Minibinder mutants against a Paenibacillus ferredoxin domain protein

The target is a (2Fe-2S) ferredoxin domain-containing protein from Paenibacillus.

Target sequence: MVQSVGNYNLDELQQHILICHGSSCKKNRAEEITAAIRDEVKTQKTSSILVTRTECLKRCSDACNAVIYPAGVWYKEMTPGAGRKLVKKLGKGKLMKKHISYHVGKYKEATP

Starting binder sequence: NHLSKATKRDIDDLIDYIQDIIDTIIKFRQARRNGQDREAADYRREIISDIRDAIETARFIIRALNQ

Structure prediction before any mutation:
Amino acid sequence: MVQSVGNYNLDELQQHILICHGSSCKKNRAEEITAAIRDEVKTQKTSSILVTRTECLKRCSDACNAVIYPAGVWYKEMTPGAGRKLVKKLGKGKLMKKHISYHVGKYKEATP
Amino acid sequence: NHLSKATKRDIDDLIDYIQDIIDTIIKFRQARRNGQDREAADYRREIISDIRDAIETARFIIRALNQ
């Protein structure tokens, strides 16, 4: 299917889900996971969550990886069921607490 | 050891869905008892959605066990 191109409206965006589609993650169900996540976002009819495929996120031992921005949470060993849960939790303003591999701290400007 | 890592992950996620379904059924029954019609309708929809997703997860597990 060919998608229309253009700029997604970011005004209501709360979280951006980045799903790794590097070769290791593709071998670990990245296509099924992405489909489940996108279906759940459609079901919730929300513009607060955007889903984007990425190339390798450099954590192949944790395949399949997903990251959410701006929360900064990295998820490991994703499944289609976990993907749907992630979307449901984000829709309620909550973080899915299982599958976490890392939580990146907030950006701080360097002090002079 | 007899199950793949992917199957074990799907099983763990199914358990989580079952726990969420139970919790939401309790809230649904409480909302109905209290006459909270809007909340009850929201919980009902959530239960149905979670049951459908649990079934999907279970189907992945069944396929893996039949291999």
């Amino acid at each position: 299917m060919v998608q229309s191109v253009g700029n997604y409206n970011l005004d209501e965006l709360q979280q951006h889900i980045l799903i790794c589609h590097g070769s290791s993650c593709k071998k670990n169900r990245a296509e099924e996971i992405t489909a489940a996540i996108r279906d759940e976002v459609k079901t919730q009819k929300t513009s607060s969550i955007l889903v984007t495929r990425t190339e390798c996120l450099k954590r192949c031992s944790d395949a399949c990886n997903a990251v959410i921005y701006p929360a900064g949470v990295w998820y490991k060993e994703m499944t289609p069921g976990a993907g749907r849960k992630l979307v449901k939790k984000l829709g309620k303003g909550k973080l899915m607490k299982k599958h976490i591999s890392y939580h990146v701290g907030k950006y701080k400007e360097a002090t002079p | 050891n007899h199950l793949s890592k992917a199957t074990k992950r799907d099983i763990d996620d199914l358990i989580d869905y079952i726990q969420d379904i139970i919790d939401t059924i309790i809230k649904f029954r409480q909302a109905r008892r209290n006459g909270q019609d809007r909340e009850a309708a929201d919980y009902r929809r959530e239960i149905i959605s979670d049951i459908r997703d649990a079934i999907e997860t279970a189907r992945f597990i069944i396929r893996a066990l039949n291999q």

All structures and binding outcomes here come from computed models of the complex, not from measurements.

In terms of predicted binding, E56->D is a step backward from the starting design. E56, on the binder's second helix, forms a salt bridge with target R84, and the mutant cannot be placed reliably on the target. Aspartate keeps the charge but is one methylene shorter, so it may struggle to reach the arginine. E56 stays.

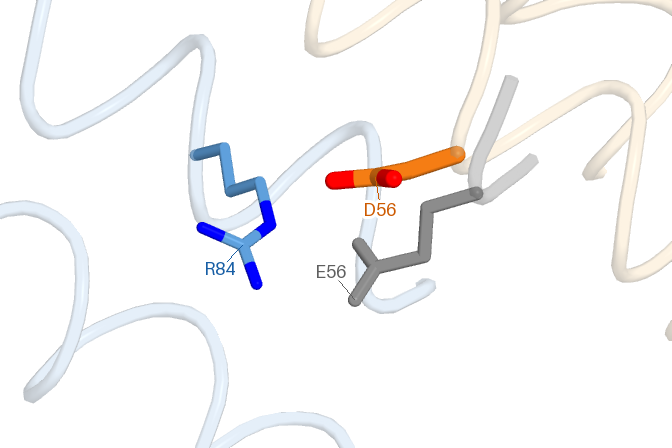
E56->D beside target R84, with the old side chain in gray, the new one in orange and target residues in blue. Here and below, any dashes link polar atoms that lie close in one sampled model; a bond that most other predictions lack is treated as absent in the text.

The computed result for D10->E with F60->D is weaker binding. D10 on the binder's first helix pairs with target R29, and F60 on the second rests against target P80. The mutant's position on the target is uncertain. Replacing a ring with a charge beside proline is a plausible cost, but the longer acid at position 10 could also contribute. Neither mutation is kept.

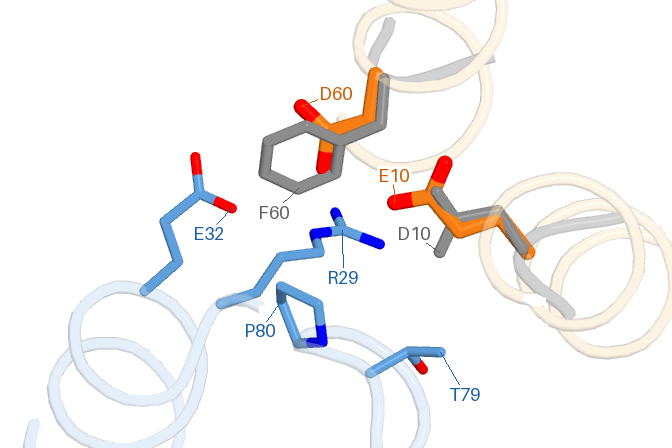
D10->E and F60->D laid onto the earlier design's pose, with target R29, E32, T79 and P80.

With A6->Q in place, predicted binding is stronger than for the starting design. The alanine, early in the first helix, only grazes target R29. Glutamine lies against R29 and hydrogen bonds to the backbone of target K27, so its length and amide seem to engage a surface that a methyl group hardly reaches. This becomes the best design so far.

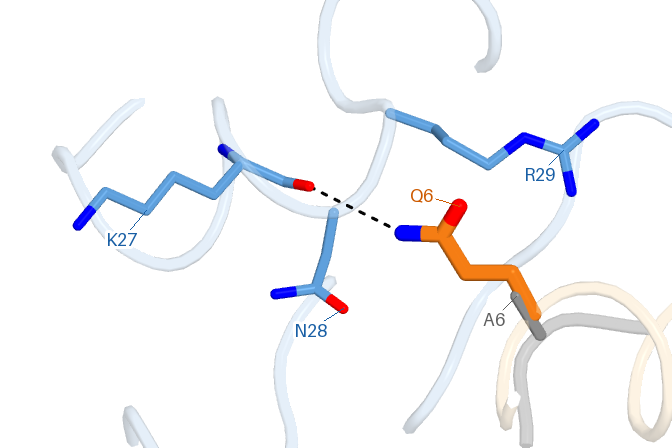
A6->Q with target K27, N28 and R29.

Here is what R9->K and E46->V do together: they sharply lower predicted affinity. Binder R9, on the first helix, forms a salt bridge with target E77, lies against E77 and T79, and hydrogen bonds to the backbone of target A63. Binder E46, on the second helix, pairs with target K92. No dependable binding mode emerges for the mutant. Lysine offers less hydrogen bonding than arginine and valine has no charge, so either could be responsible. Both are dropped.

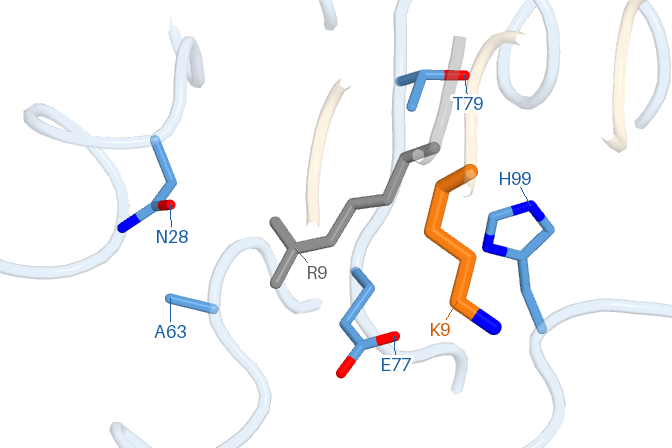
R9->K with target N28, A63, E77, T79 and H99.

The binder with R9->Q and E56->D is expected to bind far less avidly than the best design so far. The original residues form salt bridges with target E77 and R84, respectively, and the mutant has no well-defined placement. E56->D is already unfavorable alone, and the larger loss here suggests that glutamine adds a cost, though it is not tested separately. The pair is discarded.

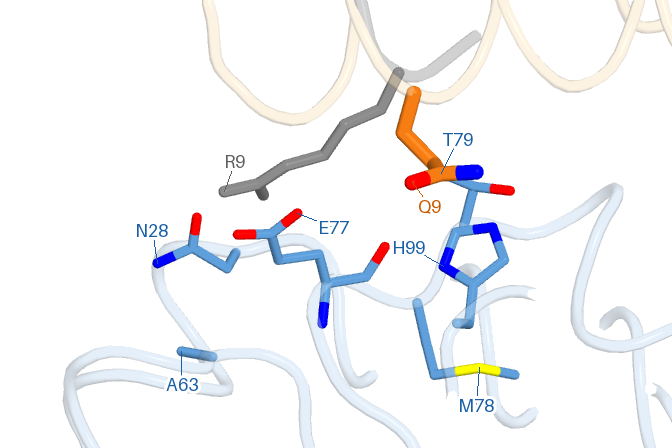
R9->Q laid onto the earlier design's pose, near target A63, E77, M78 and T79.

For modelled binding, D16->E is a large step backward from the best design so far. D16, on the binder's first helix, lies against target K98 and forms a salt bridge with it. The mutant gives no trustworthy complex to inspect. Since the charge is unchanged, the likely problem is geometry, with the longer side chain carrying its carboxylate out of position. D16 stays.

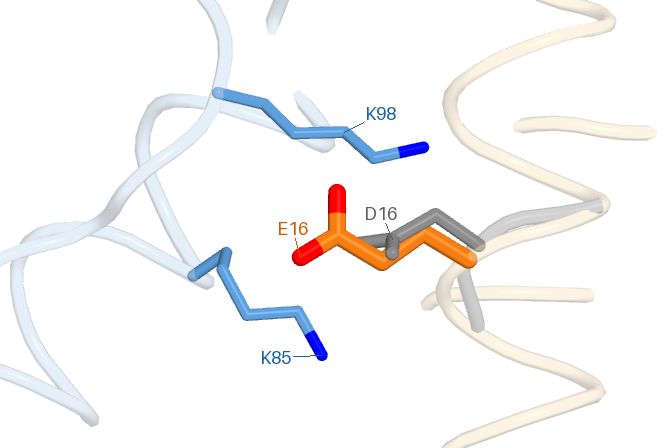
D16->E with target K85 and K98.

Much weaker binding is computed for D13->K with D53->L. Binder D13, on the first helix, hydrogen bonds to target T79 and H99. Binder D53, on the second, pairs with target R84 and K88, although it sits near the like charge of target E40. How the mutant would dock is unclear. Removing acids and adding a lysine probably suits this basic surface poorly, and neither mutation is retained.

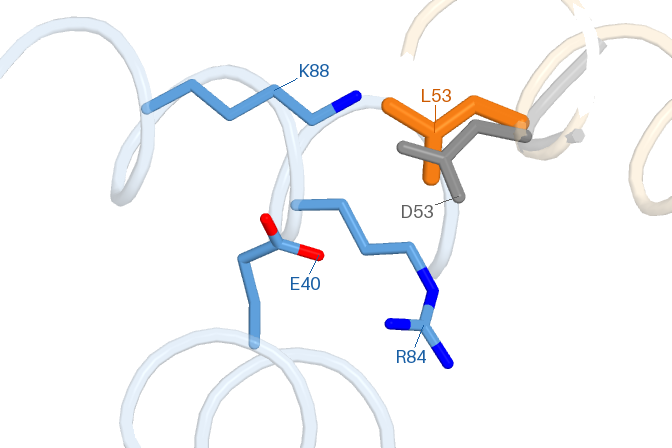
D53->L laid onto the earlier design's pose, with target E40, R84 and K88.

With F60->Y, modelled binding is stronger than for the best design so far. In that design, the phenylalanine touches target E32 and P80. Tyrosine keeps only the P80 contact, and binder D16 also stops packing against target K98. Aromatic rings generally sit well on proline, but these contacts do not explain the gain. Y60 is carried forward alongside Q6.

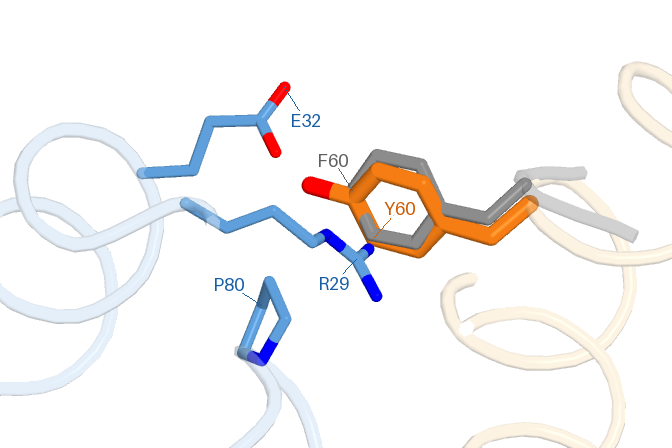
F60->Y with target R29, E32 and P80.

Together, R9->H and D20->E lower this binder's predicted affinity. Histidine still touches target E77, but a hydrogen bond replaces the salt bridge, and the contact with target T79 disappears. On the first helix, E20 keeps the aspartate's salt bridge to target K85 and also reaches target K89, while binder Q6 regains a hydrogen bond to the target K27 backbone. The losses at position 9 may outweigh these additions, though the effects are not separated. Both mutations are dropped.

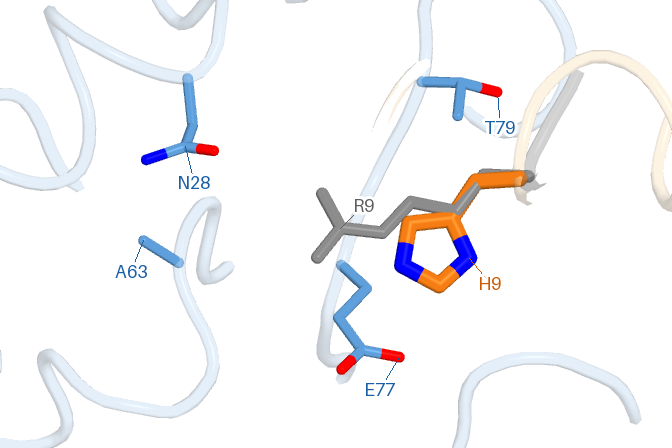
R9->H with target N28, A63, E77 and T79.

The binder with Y17->F is predicted to bind more avidly than the best design so far. The tyrosine, on the first helix, lies against target G81 and K85 and hydrogen bonds to their backbone. Phenylalanine keeps the packing without the hydroxyl. Nearby, binder D13 settles against target G81 and loses its bond to target H99, and binder D16 again packs against target K98. A plain ring may fit more snugly over the exposed glycine. F17 is kept.

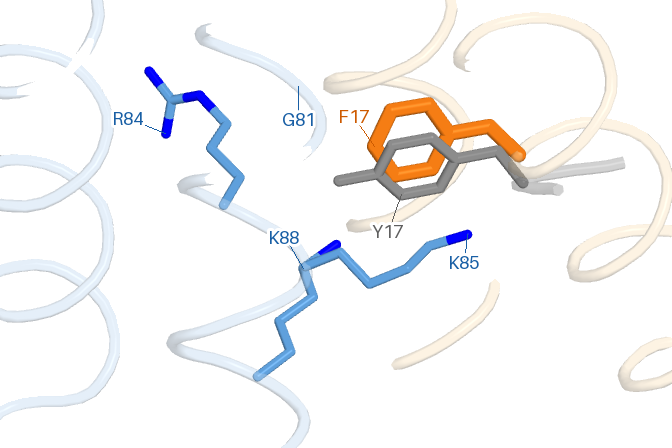
Y17->F with target G81, R84, K85 and K88.

In terms of computed binding, R9->L with T24->A improves on the best design so far. Leucine stays against target T79 but gives up target E77, which binder K5 now takes over through packing and a salt bridge. Position 24, on the first helix, has no consistent target contact with either side chain. The division of work between L9 and K5 is a plausible explanation, although an indirect effect of alanine, which favors helices, cannot be excluded. Both mutations are carried forward.

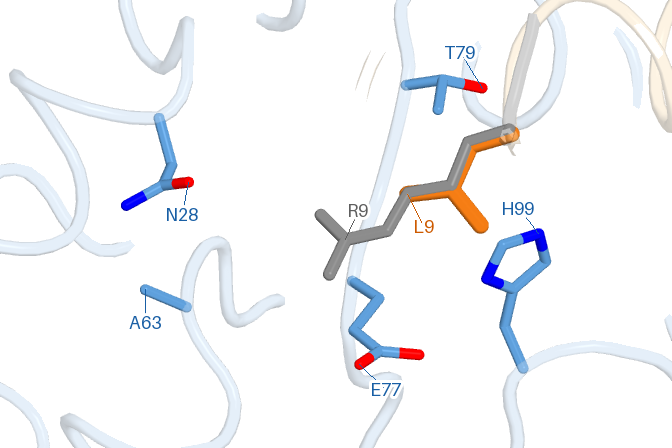
R9->L with target N28, A63, E77, T79 and H99.

The calculation for L9->T gives weaker binding. Threonine still touches target T79, while binder D13 recovers its hydrogen bond to target H99 and loses contact with target G81. Being shorter, more polar and less suited to a helix, threonine may fill this site less well. L9 stays.

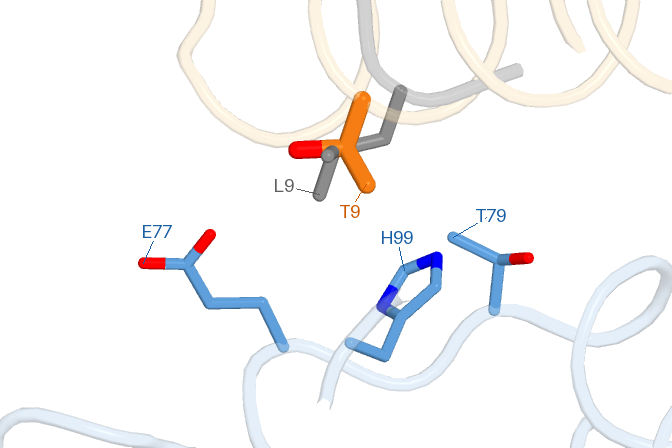
L9->T with target E77, T79 and H99.

With D20->Y in place, predicted binding is about the same as for the best design so far. The salt bridge to target K85 gives way to tyrosine packing against that lysine, and binder D13 picks up the charge pairing with K85. These changes may roughly cancel. D20 is retained.

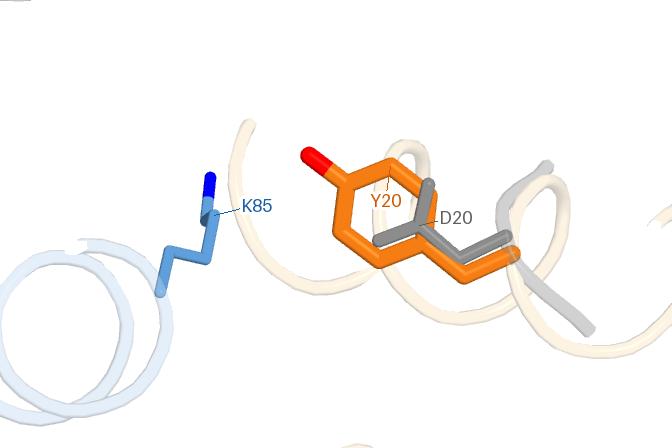
D20->Y with target K85.

The joint effect of D53->S and N66->L is to raise predicted affinity. Serine trades the aspartate's salt bridges with target R84 and K88 for a hydrogen bond to K88, and removes a negative charge from beside target E40. Position 66, at the end of the second helix, makes no lasting target contact before or after. Relief of repulsion is a reasonable inference, but neither mutation is tested alone. Both are kept.

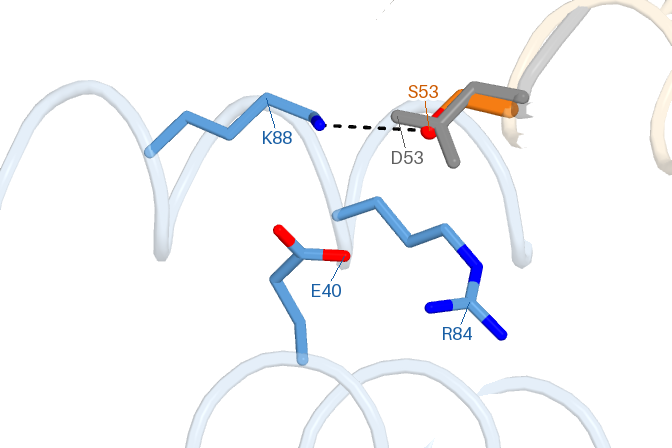
D53->S with target E40, R84 and K88.

The binder with Q6->A and Y60->N is expected to bind less avidly than the best design so far. Q6 at this stage hydrogen bonds to target N28 and lies against target R29, which alanine only brushes. Asparagine loses the tyrosine's packing on target P80 and makes just glancing contact with target R29 and E32. Both smaller side chains cover less surface, so both may contribute. Neither is adopted.

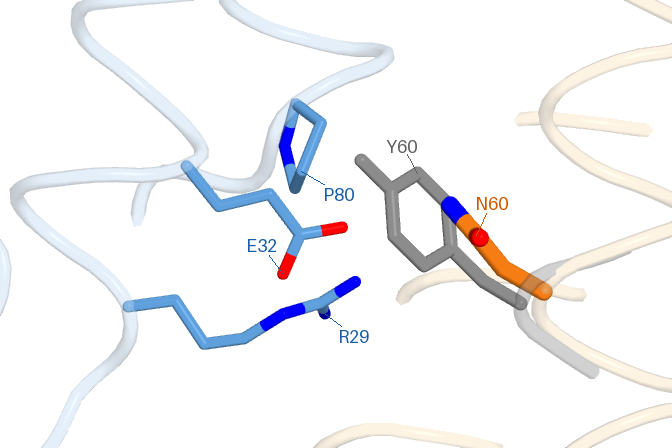
Y60->N with target R29, E32 and P80.

For predicted binding, F17->D is a major setback from the best design so far. It removes the ring that covers target G81 and K85, and the model no longer settles on a clear complex. Despite the nearby target lysines, this spot appears to need nonpolar bulk more than another negative charge. F17 stays.

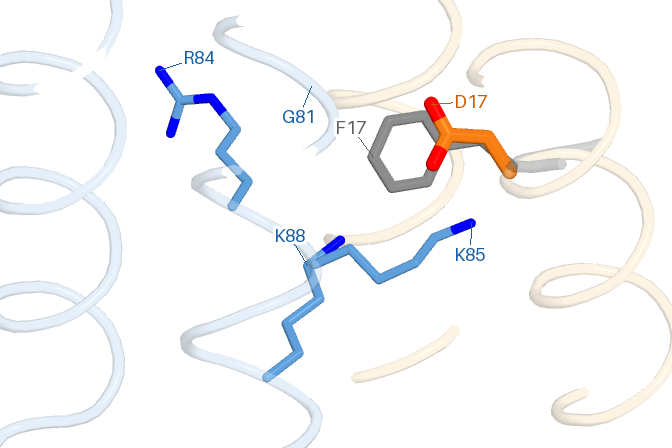
F17->D with target G81, R84, K85 and K88.

Weaker binding is computed for Q6->M with E46->D. Methionine rests against target N28 and R29 but lacks glutamine's hydrogen bond to N28. The shorter acid at binder position 46 still pairs with target K92. The missing hydrogen bond may explain the loss, though a less favorable salt bridge geometry is also possible. Both mutations are dropped.

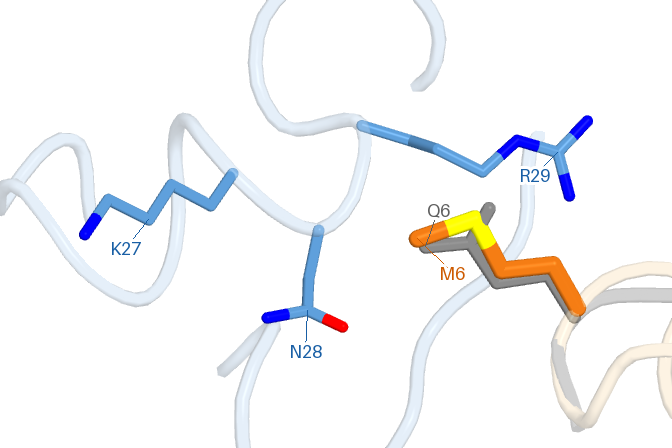
Q6->M with target K27, N28 and R29.

The best design overall carries A6->Q, R9->L, Y17->F, T24->A, D53->S, F60->Y and N66->L. It is predicted to bind far better than the starting design, and its interface is modelled with confidence.

Final binder sequence: NHLSKQTKLDIDDLIDFIQDIIDAIIKFRQARRNGQDREAADYRREIISDIRSAIETARYIIRALLQ

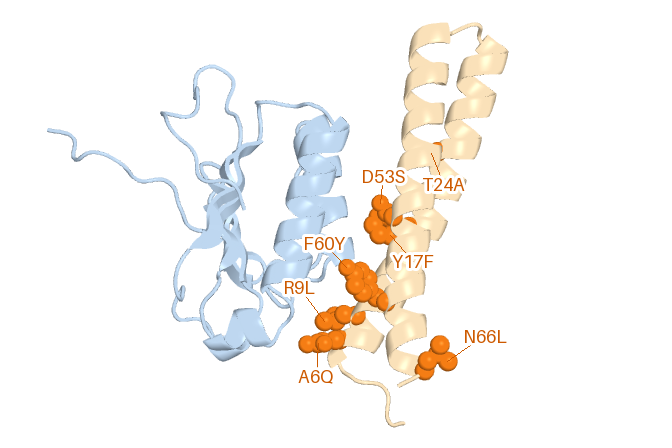
The final complex, with the target in pale blue, the binder in pale orange and side chains that differ from the start as orange spheres.

The predictions favor a binder that lays nonpolar surface over target T79, P80 and G81. In the final design this comes from leucine at binder position 9, tyrosine at 60 and phenylalanine at 17. Single mutations support leucine over threonine at 9, tyrosine over phenylalanine at 60, and phenylalanine over tyrosine or, especially, aspartate at 17. Beside this patch, position 6 does best with glutamine, whose long polar side chain can lie along target R29 while hydrogen bonding nearby.

Around these contacts, the models favor acids facing the target's many basic residues. Binder D10 pairs with target R29, D16 with K98, D20 with K85, E46 with K92, D50 with K88 and E56 with R84, although position 20 also accepts tyrosine. The target's acidic E77 and E32 are met by binder K5 and R63. Binder S49 and S53 hydrogen bond to target K88, and a small neutral side chain appears to suit position 53, close to target E40.

The predictions argue against treating aspartate and glutamate as interchangeable, since binder position 16 prefers the shorter acid and position 56 the longer. They also disfavor putting a charge in place of the ring at 17. On the less direct evidence of paired mutations, it is best to avoid small polar residues at 60, a side chain that cannot hydrogen bond at 6, and lysine at 13 combined with leucine at 53.